A protein surface that mixes aromatic rings with carboxylates and amides poses a double problem: a binder must cover the nonpolar atoms while supplying partners for the polar groups it takes out of water. Here an antibody Fv faces such a site, largely helical, on a winged helix-turn-helix transcriptional regulator from Hymenobacter terrenus.

The target sequence is: MQNNCPGITATLDLIKGKWKPLLMFYLSSGSRRFGELHRLLPNATQHMVATQLRELEHDGLVERRVYAEVPPRVEYSLTPRGESVRGLLEHIYHWSEQQNLPA

The starting antibody is: VH: EVQLVESGGGLVQPGGSLRLSCAASGFTLIVYTMHWVRQAPGKGLEWVAYIFPQMRSTYYADSVKGRFTISADTSKNTAYLQMNSLRAEDTAVYYCARIKRTEGIVVPGFYYWGQGTLVTVSS VL: DIQMTQSPSSLSASVGDRVTITCRASQSISNLLAWYQQKPGKAPKLLIYSASTLASGVPSRFSGSRSGTDFTLTISSLQPEDFATYYCQQYYNYPITTFGQGTKVEIK

Predicted complex (target, then binder):
């Protein structure tokens, strides 16, 4: 018997990607600049980080804010919807800490 | 080398407050999970609280919910346990503890422990 | 709320004896169980995780097993340094976790 669970698929599609879960993980403690996020993901290219942040912004999980300074300061943070997804990431992390997974 | 050092234990009257510290070295606390575990004199181990600073996540045992607050000051690489409305049954040695994460494996269970700090609640 | 019931609460044994300590979980916890050794005045030491996997540096005389919700720690040939209290711990609802009440092993 096949169950069609479009809610599960839609939810996974929002956060699946090589860098999206890690970007949301590092934004879970507060806002960050692009350069800081890229330095936290040294195996990711600048293009991939920018692309996946843009996708997260498009999906309403991440907010990009430009502060009027000279030069402009740009920061990323979780939206209220993104904060609600943080709980799912937390559960994934708890599961990983009980399962003896490779680090 | 990973080390956890508890401090702040002492004698306090029922209804009082005390703040314990767990100073971490050999790792960066913000990206690691940390637990408090206590042991009343002559008794067994009881899990108390958990924090994951990066995720702003905390959990508490039912016996301490509403009275104890776990927090971290990541600039000092230190976790704290704020204990309010203390009762005689809170008398225990308090340990901080952590799972082991090495290159290649996550080991379930508390591999790293501090030496413990004694809290005595009595009138 | 998962309760861990350890038995016996204490035992006395001689050097060389085979010692068995049991934990029963109040519900299925898969193999998500650890064993600890604690000597007086010291913090606990992790012996076994995932029910049967020895932690690094733990002597091979220690072993763990599972049958359903019953978990067993075995010391195949008791040594003088094994005088201690032993605890099981479930981490099925990690980070929420519970310990058994402990088993004190005394050497005759």
């Amino acid at each position: 018997m096949q169950n069609n669970c479009p809610g599960i698929t839609a939810t996974l599609d929002l956060i699946k990607g090589k860098w999206k879960p890690l970007l949301m993980f590092y934004l879970s403690s507060g806002s960050r600049r692009f350069g800081e996020l890229h330095r936290l993901l040294p195996n990711a290219t600048q293009h991939m980080v920018a692309t996946q942040l843009r996708e997260l912004e498009h999906d309403g999980l991440v907010e990009r804010r430009v502060y009027a300074e000279v030069p402009p300061r740009v920061e990323y943070s979780l939206t209220p919807r993104g904060e609600s997804v943080r709980g799912l990431l937390e559960h994934i992390y708890h599961w990983s800490e009980q399962q003896n997974l490779p680090a | 080398e990973v080390q956890l050092v508890e401090s702040g234990g002492g004698l306090v009257q029922p209804g009082g407050s005390l703040r314990l510290s767990c100073a971490a070295s050999g790792f960066t606390l913000i990206v690691y999970t940390m637990h408090w575990v206590r042991q009343a004199p002559g008794k067994g181990l009881e899990w108390v609280a958990y924090i994951f600073p990066q995720m702003r996540s905390t959990y508490y045992a039912d016996s301490v919910k509403g009275r104890f607050t776990i927090s971290a000051d990541t600039s000092k690489n230190t976790a704290y346990l704020q204990m309010n409305s203390l009762r005689a049954e809170d008398t225990a040695v308090y340990y901080c503890a952590r799972i082991k994460r090495t290159e290649g494996i996550v080991v379930p269970g508390f591999y790293y422990w501090g030496q413990g700090t004694l809290v005595t609640v009595s009138s | 709320d998962i309760q861990m019931t350890q038995s016996p609460s204490s035992l006395s044994a001689s050097v060389g004896d085979r010692v068995t300590i049991t934990c029963r979980a109040s519900q299925s916890i898969s193999n998500l169980l650890a064993w600890y050794q604690q000597k007086p005045g010291k913090a606990p030491k992790l012996l076994i995780y995932s029910a049967s996997t020895l932690a690094s540096g733990v002597p091979s005389r220690f072993s763990g097993s599972r049958s359903g919700t019953d978990f067993t720690l075995t010391i195949s040939s008791l040594q003088p340094e094994d005088f201690a209290t032993y605890y099981c711990q479930q981490y099925y609802n990690y980070p929420i976790t519970t310990f058994g009440q402990g088993t004190k092993v005394e050497i005759k």

Every effect on binding described here, like every structure, is a computed prediction rather than a measurement. Numbering is sequential along each chain. Antibody residues are labelled heavy or light, and unlabelled residues belong to the target. Each step makes one replacement in the running best, initially the starting antibody, and is judged against it.

The first step, light p.Tyr91Arg in CDR-L3, is predicted to be neutral and is not kept. The tyrosine rests against the target's Gln98 and hydrogen-bonds to it through the backbone. Arginine offers a side-chain hydrogen bond instead, while the backbone bond from light Tyr92 to Gln98 disappears. One way of holding this amide seems to compensate for another.

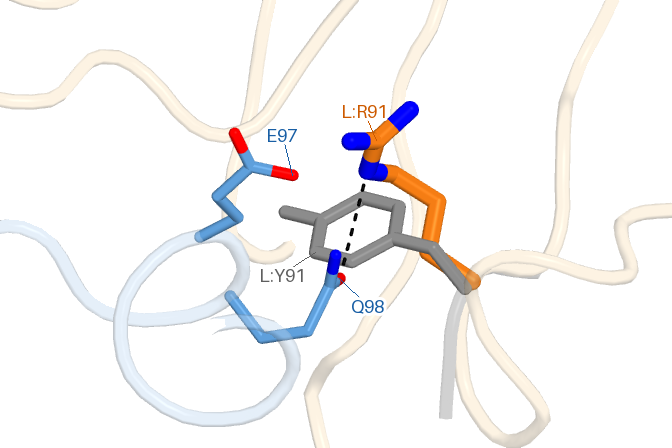
Light p.Tyr91Arg near Glu97 and Gln98, with the old side chain in gray, the new one in orange and target residues in blue. These views use one predicted model apiece and draw its polar contacts as dashes; only those that persist from model to model count as bonds in the text.

With heavy p.Gln54Asn in CDR-H2, the design ranks about the same, so glutamine stays. The shorter amide still touches Phe25 and bonds to its backbone and to Ser29, but no longer reaches Tyr26. Elsewhere, heavy Pro108 gains contact with Gln99 and heavy Tyr59 loses its hydrogen bond to Glu90. Reaching Tyr26 appears dispensable.

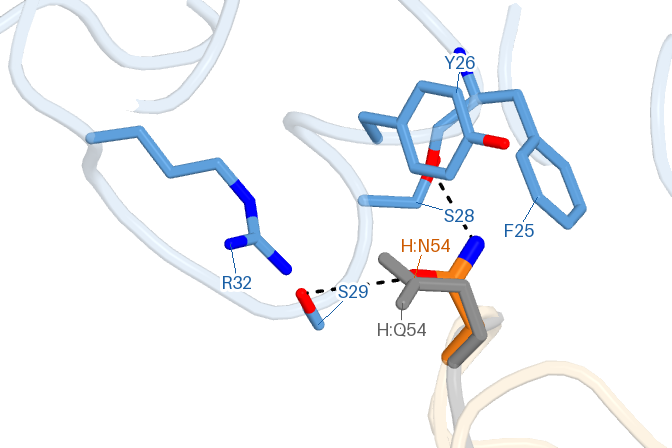
Heavy p.Gln54Asn beside the target's Phe25, Tyr26 and Ser29.

Heavy p.Pro108Gly, in CDR-H3, is predicted to diminish binding. The proline ring lies against Gln98 and Asn100, whereas glycine only grazes Asn100. Light Ser50 gains a hydrogen bond to Asn100, but those from heavy Thr33 to Glu97, heavy Tyr59 to Glu90 and heavy Val106 to Asn100 are lost. Proline probably supplies both a contact surface and a restraint on the loop.

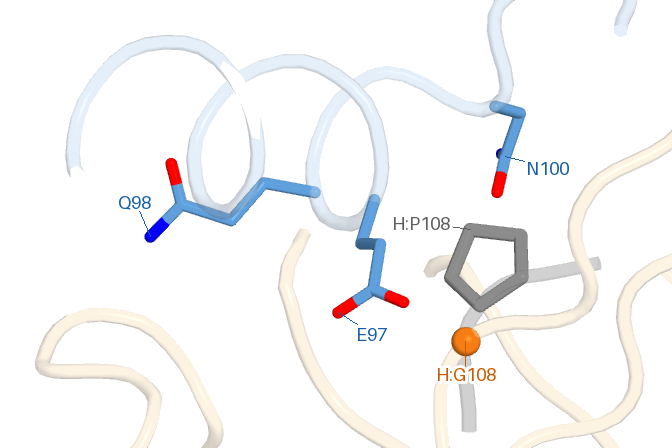
Heavy p.Pro108Gly with the target's Glu97, Gln98 and Asn100.

In CDR-H2, heavy p.Tyr50Gly is predicted to be harmless, though it does not displace the running best. The tyrosine's hydrogen bond to His94 vanishes, as do some other contacts, including that of heavy Tyr59 with His94. However, heavy Phe52 now touches Glu90 and His94, and the heavy Val31 backbone bonds to Tyr93. Neighbours may thus make up for the missing side chain.

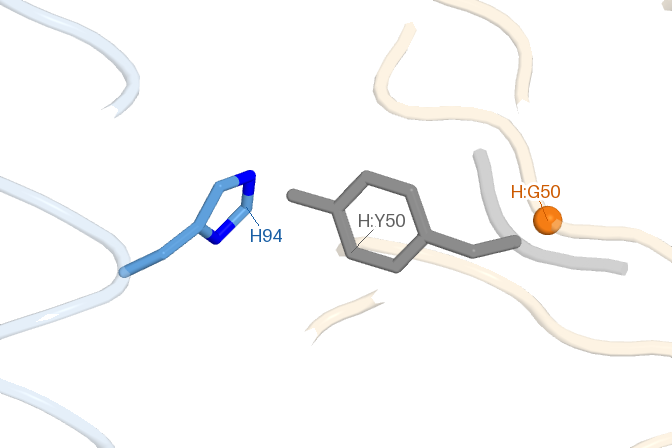
Heavy p.Tyr50Gly next to the target's His94.

The replacement heavy p.Arg101Ser in CDR-H3 ranks far lower. Arginine lies along Tyr93 and hydrogen-bonds to it, combining a long aliphatic stem with a polar tip. Serine is plausibly too short to do the same, but the variant cannot be placed reliably on the target, so its contacts are unknown.

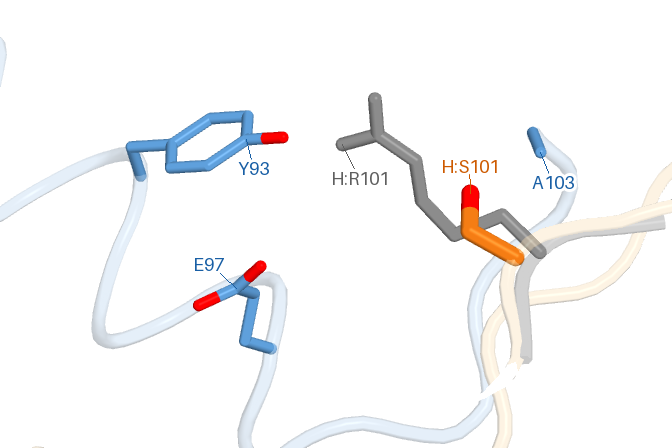
Heavy p.Arg101Ser with the target's Tyr93, Glu97 and Ala103.

Heavy p.Ser57Met in CDR-H2 is predicted to be strongly deleterious. The small serine sits against Glu90 and donates a hydrogen bond to it. No dependable model of the methionine complex emerges. A likely difficulty is that methionine brings extra bulk, and no donor, to a carboxylate.

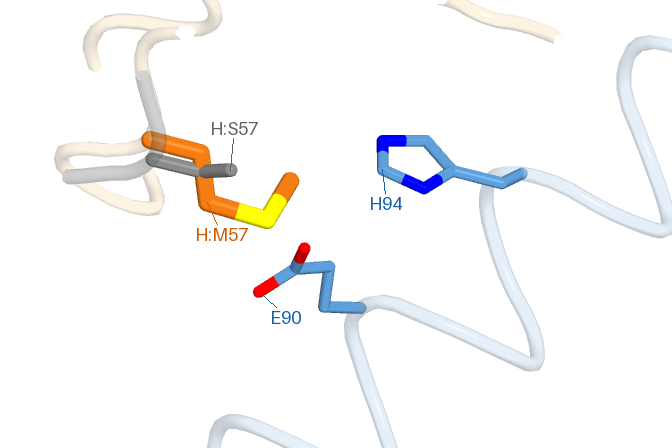
Heavy p.Ser57Met near the target's Glu90 and His94.

An antibody carrying heavy p.Thr33Trp in CDR-H1 is predicted to bind much more weakly. Threonine fits against Tyr93 and Glu97, one helical turn apart, and hydrogen-bonds to the glutamate. The variant's binding geometry is uncertain, but an indole may simply be too large for a position so close to the helix.

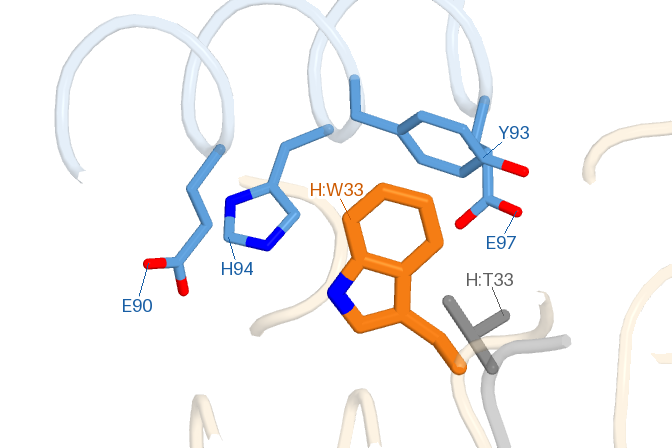
Heavy p.Thr33Trp, overlaid on the earlier design's pose, with the target's Glu90, Tyr93, His94 and Glu97.

Back in CDR-L3, light p.Tyr91Pro is predicted to be harmful. The backbone hydrogen bond to Gln98 survives, but the tyrosine's packing against that residue is gone, as is the bond from heavy Tyr59 to Glu90. Since arginine is tolerated here, the position seems to need a side chain that engages Gln98, whether by packing or by hydrogen bonding. Proline may also strain the loop.

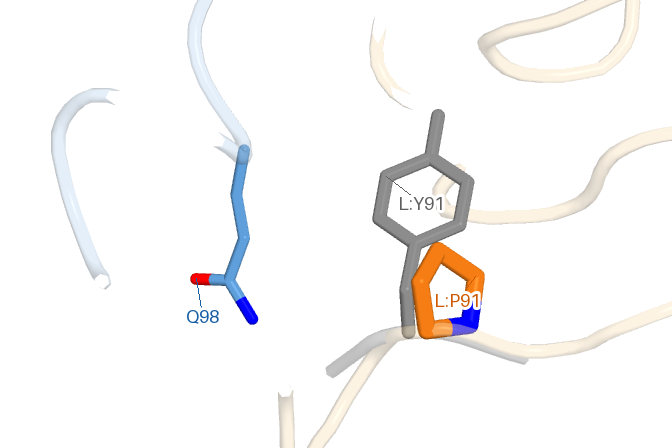
Light p.Tyr91Pro beside the target's Gln98.

Heavy p.Met55Leu in CDR-H2 is predicted to boost binding and enters the running best. Like methionine, leucine nestles among Phe25, Leu89 and Glu90 and forms a backbone hydrogen bond to Arg86, although it gives up packing against that arginine. No new contact explains the gain. Perhaps leucine fits this largely nonpolar patch more closely, or loses less conformational freedom on settling into it.

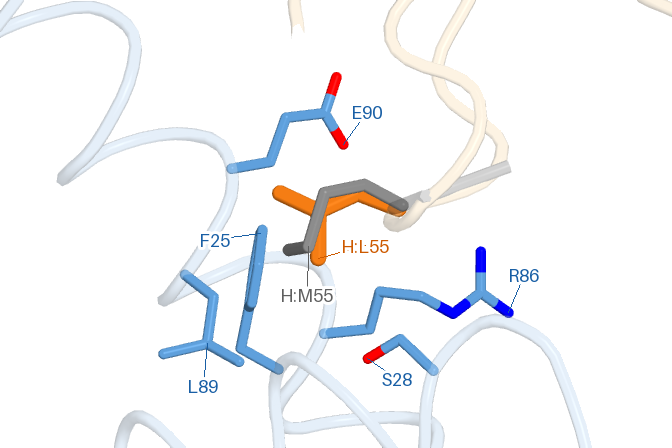
Heavy p.Met55Leu among the target's Phe25, Arg86, Leu89 and Glu90.

The next step, heavy p.Pro108Thr in CDR-H3, ranks far lower. In the running best, the proline touches Gln98, Gln99 and Asn100; with threonine, no trustworthy arrangement of the complex is found. As glycine also ranks lower, the ring's particular shape and backbone constraint probably matter more than merely having a side chain.

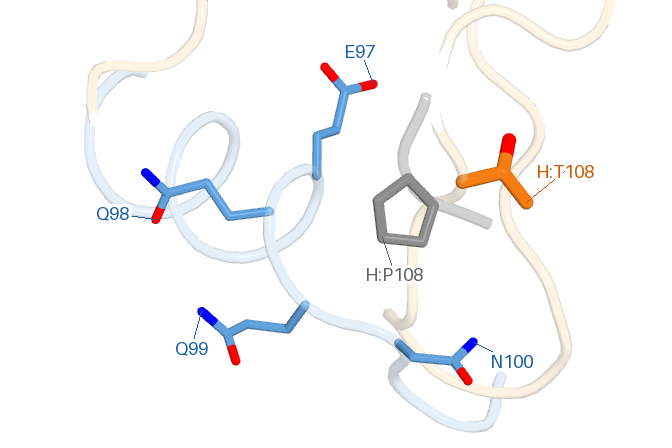
Heavy p.Pro108Thr, overlaid on the earlier design's pose, with target residues Glu97 to Asn100.

Heavy p.Phe52Ser in CDR-H2 is predicted to diminish binding. Phenylalanine joins Phe25 and Tyr93 in an aromatic cluster, whereas serine makes no lasting contact with the target. Heavy Val31 and heavy Leu55 pick up contacts with Tyr93, and heavy Arg56 with Ser29, but these apparently cannot replace the ring.

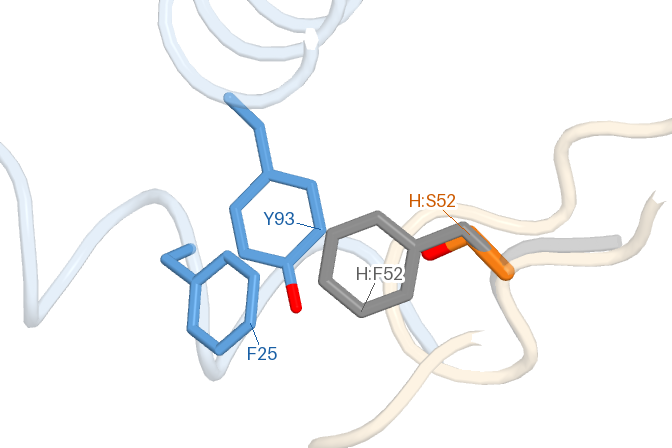
Heavy p.Phe52Ser with the target's Phe25 and Tyr93.

With light p.Tyr49Asn, a framework replacement, the antibody is predicted to bind more tightly and becomes the running best. Tyrosine only leans against Asn100, while asparagine hydrogen-bonds to it, as light Ser50 now does too. Heavy Val106 trades its backbone bond to Asn100 for nonpolar contact with Leu101. The gain may reflect better matching along this target loop, amide with amide and aliphatic with aliphatic.

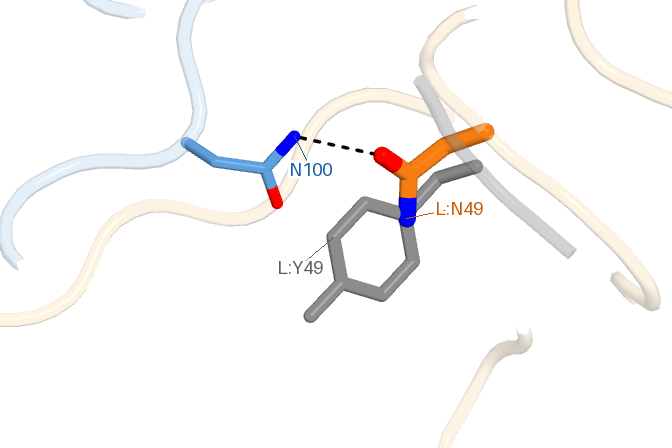
Light p.Tyr49Asn next to the target's Asn100.

Heavy p.Leu55Ile in CDR-H2 is predicted to be severely harmful. Isoleucine still touches Phe25 and Glu90 and adds Ser28, but loses Leu89 and the backbone bond to Arg86. Heavy Gln54 also loses its bonds to the backbone of Phe25 and Tyr26, and heavy Val31 parts from Phe25. Neither methionine nor leucine branches at the beta carbon, which suggests that bulk so near the backbone disturbs the fit of the loop.

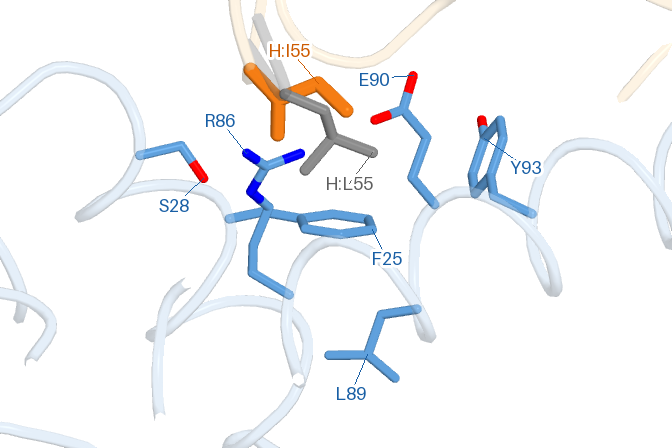
Heavy p.Leu55Ile among the target's Phe25, Ser28, Arg86, Leu89 and Glu90.

In CDR-H3, heavy p.Ile99Pro ranks far lower. Isoleucine rests against Glu97; proline has no persistent target contact, and the antibody shifts on the target. Restricting the backbone and removing its amide hydrogen at the base of this loop may reshape much more than one contact.

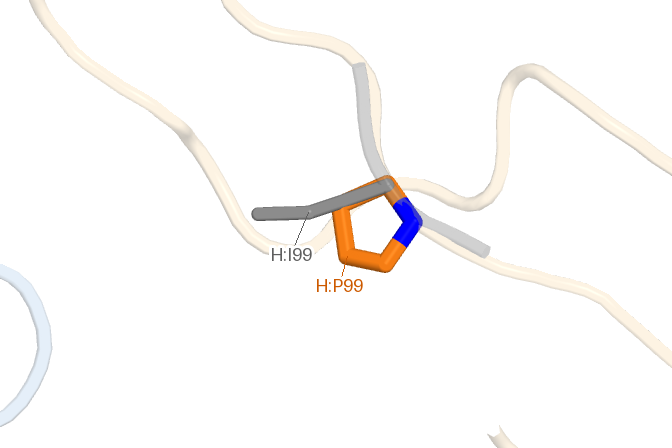
Heavy p.Ile99Pro, with the old binder overlaid on the new pose.

Light p.Thr53Arg in CDR-L2 is predicted to be neutral, and threonine is retained. Threonine just brushes Asn100, while the longer arginine lies against it. The added contact brings no evident benefit, possibly because ordering a flexible side chain costs as much as the contact returns.

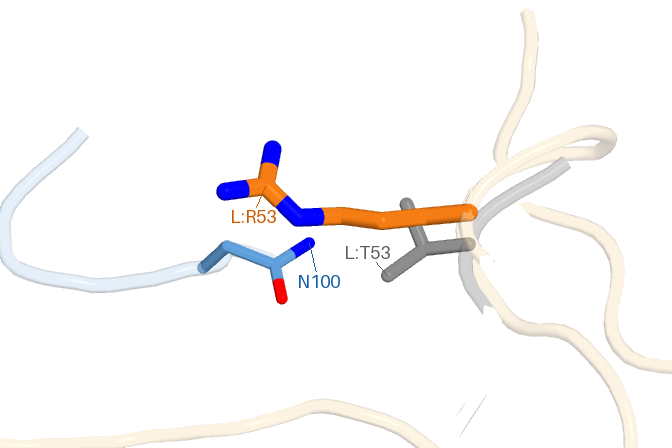
Light p.Thr53Arg near the target's Asn100.

The framework replacement light p.Asn49Gln is predicted to be deleterious. Either amide hydrogen-bonds to Asn100, but with glutamine heavy Val106 loses Leu101, while heavy Gly104 gains a bond between its backbone and that of Ala103. The Leu101 contact is also absent with tyrosine here, so a short side chain may let CDR-H3 settle more favourably.

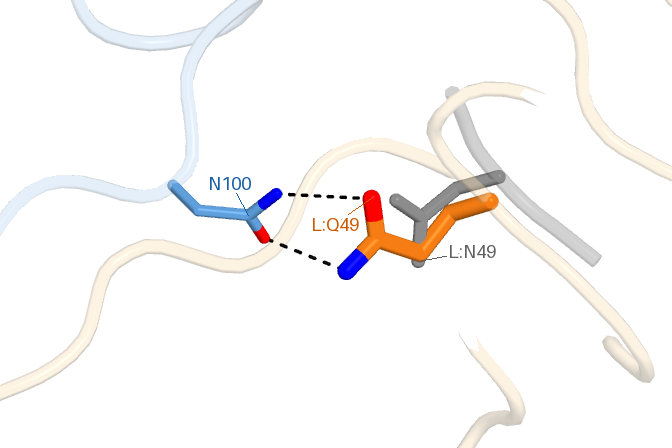
Light p.Asn49Gln beside the target's Asn100.

With light p.Tyr94Trp in CDR-L3, the antibody is predicted to bind more weakly. Both aromatic residues touch His94, Glu97 and Gln98 and hydrogen-bond to Glu97. The variant even adds contact between heavy Leu55 and Arg86 and a hydrogen bond from heavy Tyr59 to Glu90. The contacts do not account for this result.

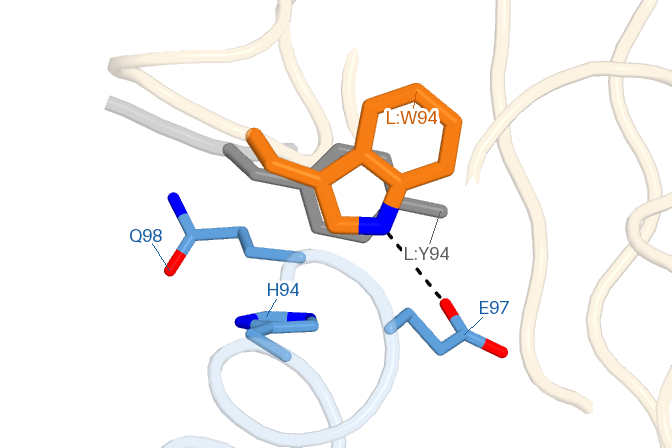
Light p.Tyr94Trp with the target's His94, Glu97 and Gln98.

Heavy p.Tyr50Lys in CDR-H2 ranks lower. Tyrosine hydrogen-bonds to His94, which lysine scarcely reaches. Heavy Tyr59 moves its contact from His94 to Glu90, and light Tyr94 also bonds to Glu90, while heavy Thr33 and heavy Ser57 lose packing against Glu97 and Glu90 respectively. Because glycine is tolerated, the penalty probably comes from accommodating a charged chain rather than from losing the tyrosine's bond.

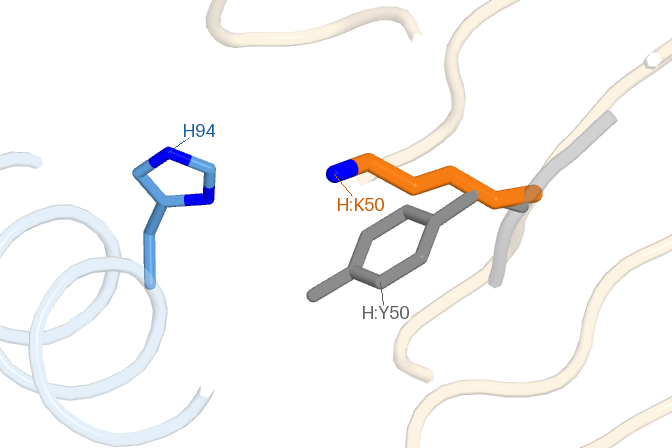
Heavy p.Tyr50Lys next to the target's His94.

The best design overall carries heavy p.Met55Leu and light p.Tyr49Asn. It ranks far higher than the starting antibody, and its interface is predicted with moderate confidence.

Its sequence is: VH: EVQLVESGGGLVQPGGSLRLSCAASGFTLIVYTMHWVRQAPGKGLEWVAYIFPQLRSTYYADSVKGRFTISADTSKNTAYLQMNSLRAEDTAVYYCARIKRTEGIVVPGFYYWGQGTLVTVSS VL: DIQMTQSPSSLSASVGDRVTITCRASQSISNLLAWYQQKPGKAPKLLINSASTLASGVPSRFSGSRSGTDFTLTISSLQPEDFATYYCQQYYNYPITTFGQGTKVEIK

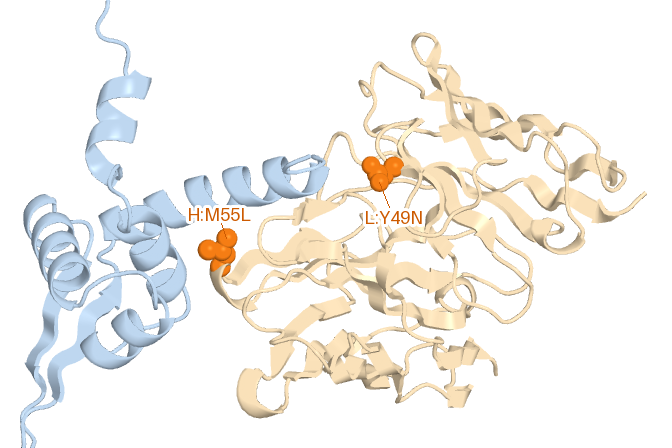
The whole final complex, with the target in pale blue, the binder in pale orange and side chains that differ from the start as orange spheres.

Around the target's Phe25, Leu89 and Tyr93, the predictions favour nonpolar side chains of the right shape: an aromatic ring at heavy position 52, and leucine rather than methionine or, especially, isoleucine at heavy position 55. Beside Glu90 and Glu97, they favour the small hydroxyl donors heavy Ser57 and heavy Thr33. The same helix is held by heavy Ile99, light Tyr94 and the long, basic heavy Arg101, which in the final model touches Tyr93, bonds to Ser96 and forms a salt bridge with Glu97. From Gln98 to Asn100, the preferred partners are the rigid heavy Pro108, a side chain at light position 91 that reaches Gln98, and the short amide of light Asn49.

There is some latitude at heavy positions 50 and 54 and light position 53. The predictions argue against bulk in place of the small hydroxyl residues, trimming heavy Phe52 or heavy Arg101, enlarging light Asn49 or light Tyr94, lysine at heavy position 50, and proline at heavy position 99 or light position 91. On this surface, they favour side chains whose length and branching fit the site as well as their chemistry does.